Student: Which surface does this nanobody cover? Its target is a RusA family crossover junction endodeoxyribonuclease from Erysipelotrichaceae.

Target: MIPPTTTAQQKKVNFKTKTIYTNSSAVDARNKYRAHLAAHVPNKPIDGPITLSIIWGFPAGKHKNGEPCTNKPDLDNANKMLQDVMQELGFFKDDKNIVQLNLCKIWTWHPGVMIEIKKVGEE

Starting nanobody: EVQLVESGGGLVQPGGSLRLSCAASGRTSSIFAMAWFRQAPGQEREFVAGIQWDAGYTLYADSVRGRFTNSRDNSKNTLYLQMNSLRAEDTAVYYCAASTSGIVLFNTGTSNFDYWGQGTLVTVSS

Structure prediction before any mutation:
Amino acid sequence: MIPPTTTAQQKKVNFKTKTIYTNSSAVDARNKYRAHLAAHVPNKPIDGPITLSIIWGFPAGKHKNGEPCTNKPDLDNANKMLQDVMQELGFFKDDKNIVQLNLCKIWTWHPGVMIEIKKVGEE
Amino acid sequence: EVQLVESGGGLVQPGGSLRLSCAASGRTSSIFAMAWFRQAPGQEREFVAGIQWDAGYTLYADSVRGRFTNSRDNSKNTLYLQMNSLRAEDTAVYYCAASTSGIVLFNTGTSNFDYWGQGTLVTVSS
Repeated sequence: MIPPTTTAQQKKVNFKTKTIYTNSSAVDARNKYRAHLAAHVPNKPIDGPITLSIIWGFPAGKHKNGEPCTNKPDLDNANKMLQDVMQELGFFKDDKNIVQLNLCKIWTWHPGVMIEIKKVGEE
Repeated sequence: EVQLVESGGGLVQPGGSLRLSCAASGRTSSIFAMAWFRQAPGQEREFVAGIQWDAGYTLYADSVRGRFTNSRDNSKNTLYLQMNSLRAEDTAVYYCAASTSGIVLFNTGTSNFDYWGQGTLVTVSS
């Protein structure tokens, strides 16, 4: 999947009414994460300390494969949305238990999101 | 229509080493991640090592961490598994797998890989 670039409410202009509004892109982005993650939810949320590692791969276009991506979204905002969805779905019990967070954003020929959740003390 | 062909299996003594190869062909441009799985006689297929294809980020099952090294050569579309300090419990058929799915969760299961090789036998025996 191509990862969503929207991480906060995005203002839109309705050209017919000239009304400014924000909402739908963030909802769509959350729903995209839910759709791709739902089949992978564990039977029980992971309880106790965890390491969470996430790599966002955006379509490279003219960029070199594997090159650091410096376009939006900001990593912290992308993580907040994805992490919230993962907790909502039941991957882990409480986000306070995330004791190590590793985030990376790259240009790639093969767009996607790679996620590792590991209970501390397990390798 | 990705085709995967493993090679490099064989008979080895405990403490020995082997290097497995998995050559990918066909629509390799759609591969997001690759992995090694293994299946011992009478056992379920289990995860061994995984890699995100472009960035080379790797994961290992706890039973092989520190002994096995996953790597890739993108110019040859080939995944390698260097297996060191081999033990009798490493005896299995080793399968290469590829995923074109846009989200991959390592350490959670085997079911999100779309393409599989035929396997290569590794026997660790005195």

Tutor: It covers the target strand around V113 to I115, nearby loops and a helix carrying H36 and L37. Numbering is sequential along each chain. All structures and outcomes here are computed, and none is backed by experiment.

Student: In the first round, is binding predicted to be better or worse after S29L/F32L?

Tutor: Far worse, with no reliable pose. In CDR1, S29's backbone hydrogen-bonds to target H110, and F32 rests on target P111 through M114. Either mutation could be responsible.

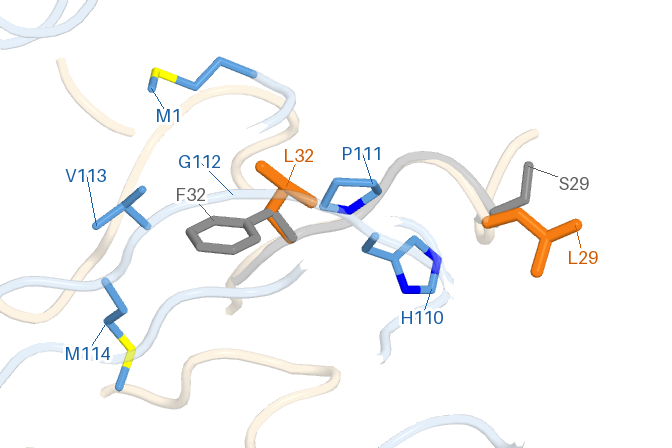
S29L/F32L overlaid on the earlier pose near target H110 to M114, with old side chains gray, new ones orange and target residues blue. Here and below, any dashes link polar atoms that lie close in one sampled model; the text goes by what most predictions agree on, which may be fewer bonds.

Student: Does F106M/N107Q reduce predicted binding?

Tutor: Yes, sharply, and the placement becomes uncertain. In the baseline, our best design so far, CDR3's F106 lies against target M114 and pairs backbones with I115, while binder N107 only grazes the target. Losing the ring may matter, but it isn't isolated.

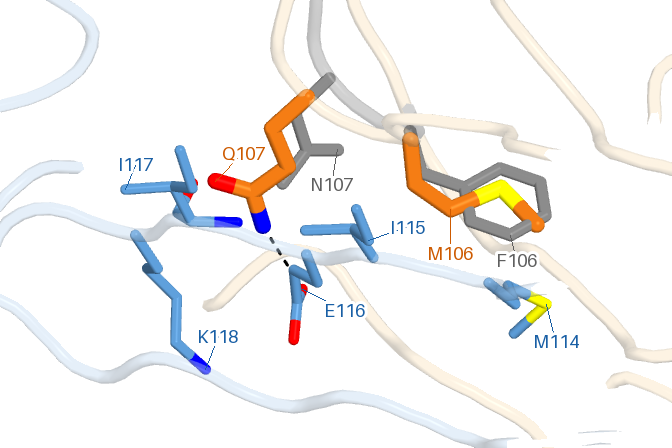
F106M/N107Q beside target M114 to K118.

Student: Is G102R/F106M expected to be enhancing, neutral or detrimental?

Tutor: Strongly detrimental, without a trustworthy pose. CDR3's G102 pairs backbones with target V113, where arginine might not fit, though F106M could also be at fault.

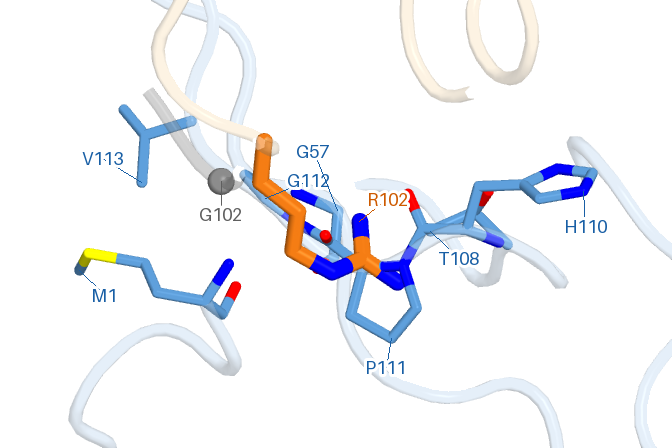
G102R superimposed on the earlier pose near target H110 to V113.

Student: Would F32Y/Q52I make modelled binding better or worse?

Tutor: Much worse, with no dependable pose. Binder F32 and CDR2's Q52 both touch target M114 in the baseline, and this round cannot separate their effects.

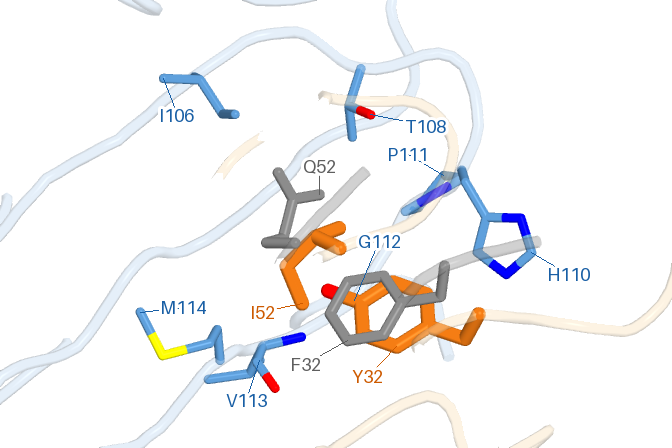
F32Y/Q52I near target H110 to M114.

Student: Does Y57I/I103L weaken predicted binding?

Tutor: No, it holds, and the baseline stays. In CDR2, I57 packs against target I55 and I106, whereas tyrosine only brushed the surface. In CDR3, L103 keeps isoleucine's contacts with target M1, H36, L37 and V113 and adds I115. That largely hydrophobic patch seems to accept either isomer.

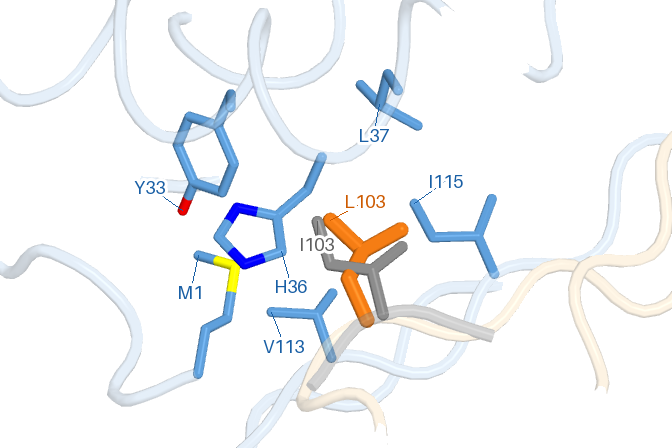
I103L among target M1, H36, L37, V113 and I115.

Student: How would you classify the predicted effect of D54Y/I103A?

Tutor: Highly detrimental, with no convincing pose. CDR2's D54 hydrogen-bonds to target N65, T108 and H110. Tyrosine could disrupt that network, while alanine could leave a hollow at binder position 103.

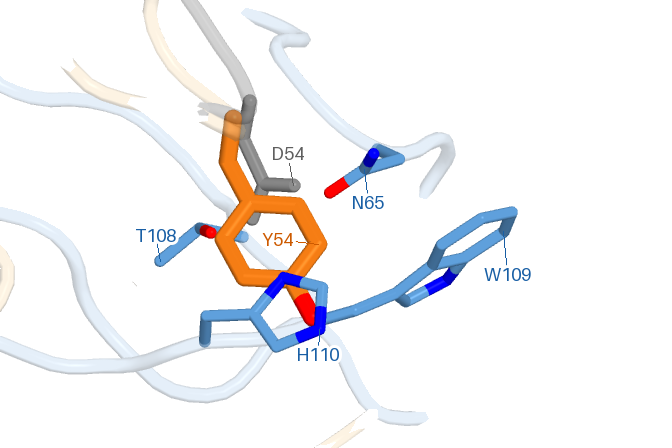
D54Y overlaid on the earlier pose beside target N65, T108 and H110.

Student: Should V104A give better or worse binding?

Tutor: Far worse, apparently, as the model finds no secure placement. CDR3's V104 pairs backbones with target V113 and I115. Alanine could do that too, so the contacts don't explain it. Perhaps valine's branching favors the extended strand shape.

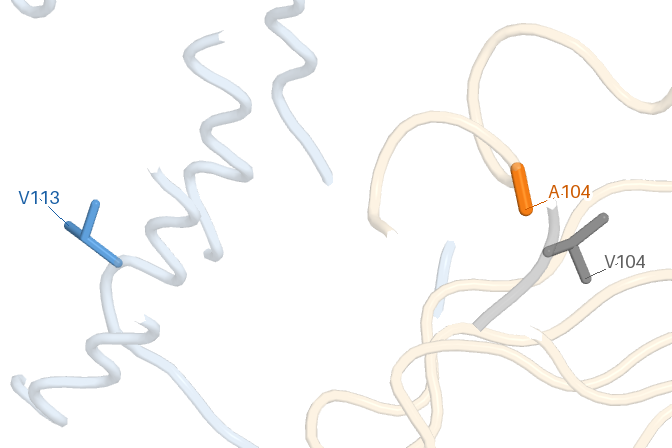
V104A beside target V113.

Student: Does F32Y alone reduce predicted binding?

Tutor: Yes, greatly, leaving no reliable pose. Tyrosine adds only a hydroxyl, so the ring's seat on target P111 through M114 may lack room or a partner for that polar group.

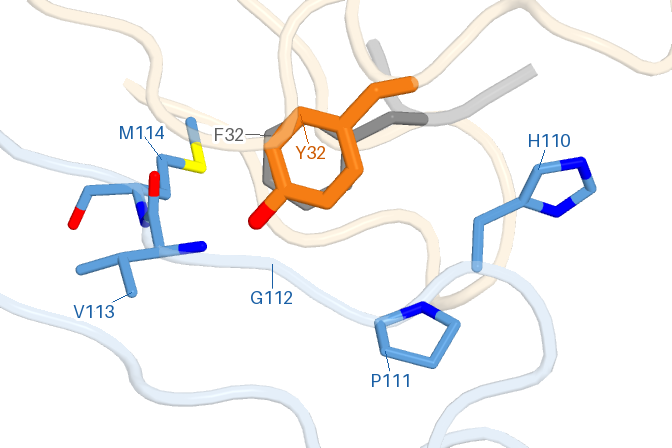
F32Y against target H110 to M114.

Student: Is Q52L/F106L modelled as enhancing, neutral or detrimental?

Tutor: Enhancing, and it becomes the baseline. Binder L52 keeps target M114 and adds I55, plausibly suiting these nonpolar neighbors better than glutamine. Binder L106 retains the earlier contacts and reaches target E116. Binder D54 loses some hydrogen bonds, and neither mutation can take sole credit.

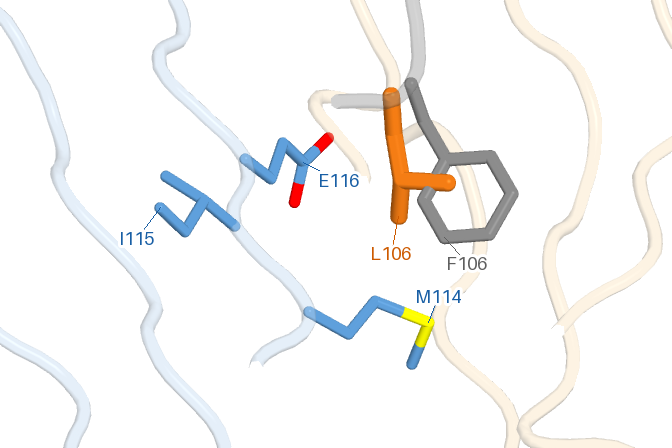
F106L beside target M114, I115 and E116.

Student: Is predicted binding better or worse after L105M/T108R/S111T in CDR3?

Tutor: Worse. Binder M105 extends leucine's contact with target F91 to L37, H40 and I115, R108 newly reaches target P42, and T111 still only skims target H40. Binder L106 slips off target E116, but the mostly added contacts don't explain the decline.

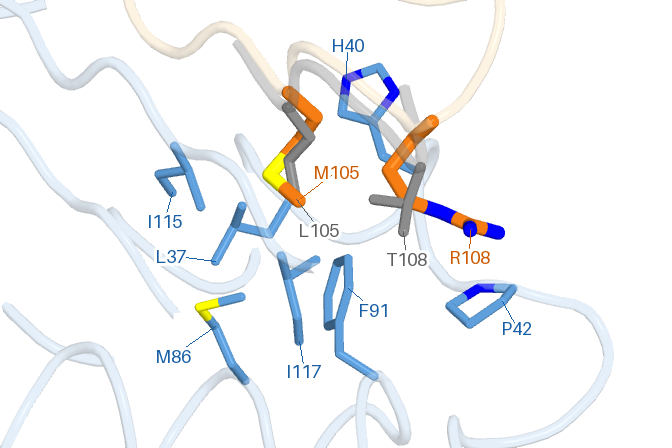
L105M/T108R near target L37, H40, P42, F91 and I115.

Student: Does L52W/L106I/S111A lower expected binding?

Tutor: Yes, considerably. Binder W52 touches the same target residues as leucine, I106 loses target E116, and A111 remains peripheral. Binder Y57, L59 and N107 also lose packing, so the new shapes may shift the loops.

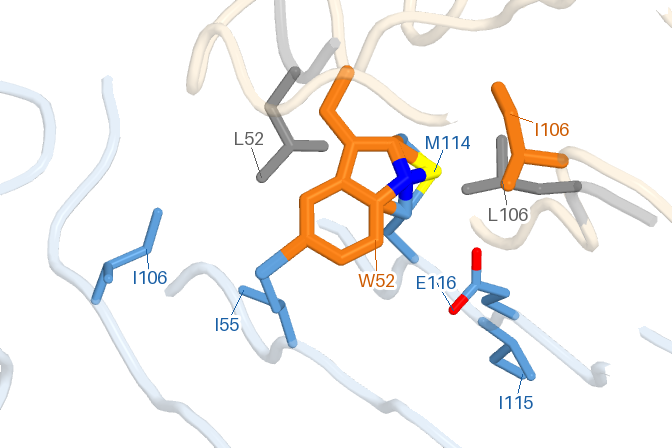
L52W/L106I near target I55, M114 and E116.

Student: How does F32L alone classify in the predictions?

Tutor: Severely detrimental, with no credible pose. Binder F32 lies along target H110 through V113 in the baseline. Since tyrosine also fares badly, this spot seems to need a flat, wholly nonpolar ring.

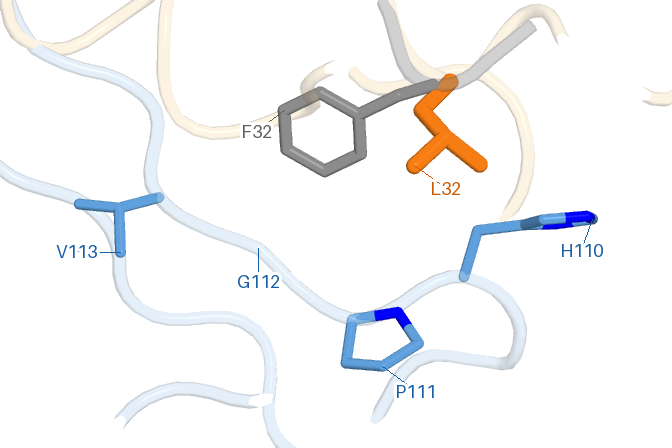
F32L superimposed on the earlier pose at target H110 to V113.

Student: Would S29P make computed binding better or worse?

Tutor: Neither, it should be similar, so the baseline stands. Proline preserves the backbone hydrogen bond to target H110, suggesting that serine's side chain contributes little.

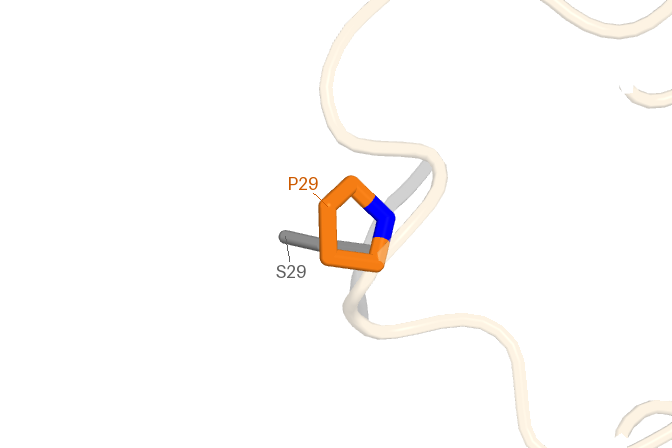
S29P, with no target residue close enough to draw.

Student: Does A55W/L106F/N107R reduce predicted binding?

Tutor: No, it increases it, giving a new baseline. In CDR2, A55 scarcely reaches the target. Tryptophan spreads across target I55, G57, I106, T108, G112 and M114, and hydrogen-bonds to target T108 and the H110 backbone. The restored binder F106 extends backbone pairing to target I117. Binder R107 gives up asparagine's hydrogen bond there but forms a salt bridge with target E116, despite the positive K118 nearby. Any of these may contribute.

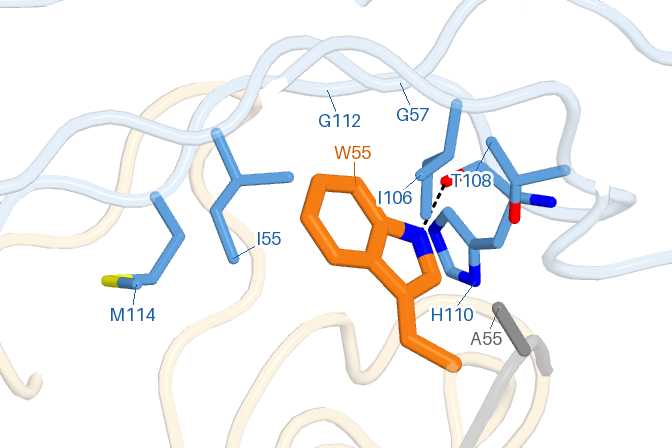
A55W among target I55, G57, I106, T108, H110 and M114.

Student: Is W55L/V104I predicted to be enhancing, neutral or detrimental?

Tutor: Strongly detrimental. Binder L55 touches only target N65 and I106 and loses tryptophan's hydrogen bonds, while I104 keeps valine's contacts. That points toward the missing indole ring, although V104I could share the blame.

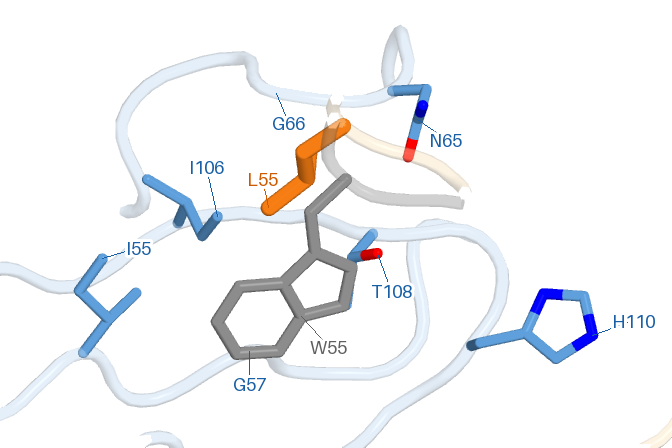
W55L near target N65, I106, T108 and H110.

Student: Is modelled binding better or worse after G109P?

Tutor: Better, and the mutation is carried forward. This CDR3 glycine has no stable target contact, whereas proline nestles against target P42 and I46. Binder T110 also gains a hydrogen bond to the target H40 backbone as S111 loses one. Proline probably supplies both nonpolar surface and loop stiffness.

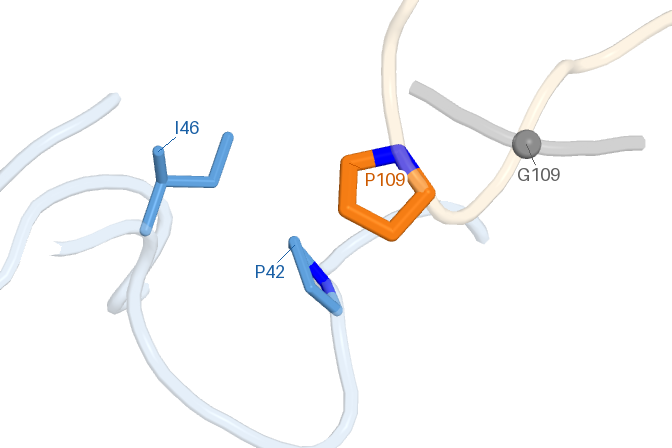
G109P beside target P42 and I46.

Student: Does F106L reduce predicted binding on this baseline?

Tutor: Yes, substantially. Leucine keeps target M114 and I115 but loses E116 and the backbone bond to I117, and binder P109 leaves its patch. The ring may brace this version of CDR3. The earlier gain with F106L could therefore reflect Q52L or the different surroundings.

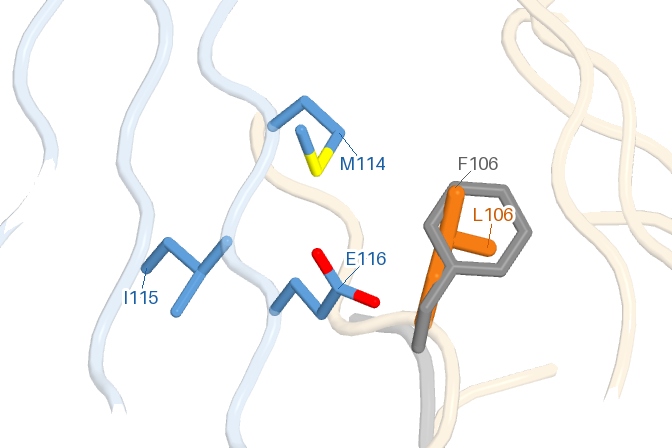
F106L next to target M114, I115 and E116.

Student: How would you classify L105T's expected effect?

Tutor: Very detrimental. Binder L105 sits among target L37, H40, F91 and I115, but threonine reaches only I115. It is probably too short and polar for this pocket.

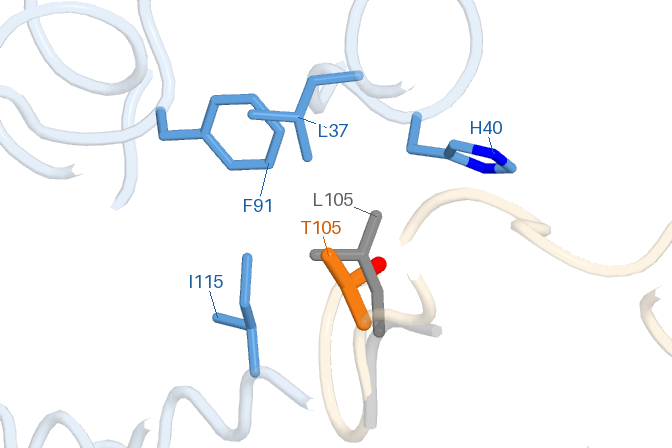
L105T among target L37, H40, F91 and I115.

Student: Which design comes out best overall?

Tutor: The one carrying Q52L/A55W/N107R/G109P, with binder F106 restored. It is predicted to bind far better than the start, with a confidently modelled interface.

Final nanobody: EVQLVESGGGLVQPGGSLRLSCAASGRTSSIFAMAWFRQAPGQEREFVAGILWDWGYTLYADSVRGRFTNSRDNSKNTLYLQMNSLRAEDTAVYYCAASTSGIVLFRTPTSNFDYWGQGTLVTVSS

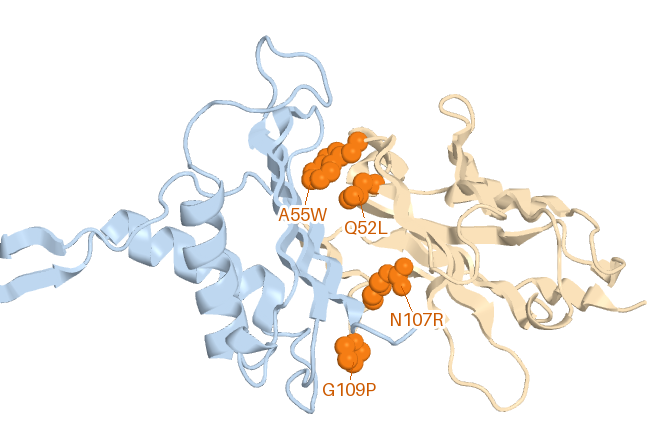
The final complex, with the target pale blue, the binder pale orange and side chains that differ from the start as orange spheres.

Student: So what does this target want from a binder?

Tutor: The predictions favor a CDR3 strand, binder positions 102 to 106, paired with target V113 to I117. Along it they favor valine at 104, leucine at 105 and phenylalanine at 106, with isoleucine or leucine at 103, followed by proline at 109 against target P42 and I46. In CDR1, they favor phenylalanine at 32, while 29 tolerates proline.

Binder L52 and W55 on the target's sheet, and R107 opposite target E116, also look favorable, though each arrives with other mutations. Binder D54 and G102 seem worth keeping, on similarly indirect evidence. Avoid tyrosine or leucine at binder position 32, alanine at 104, threonine at 105 and, in the final loop, leucine at 106.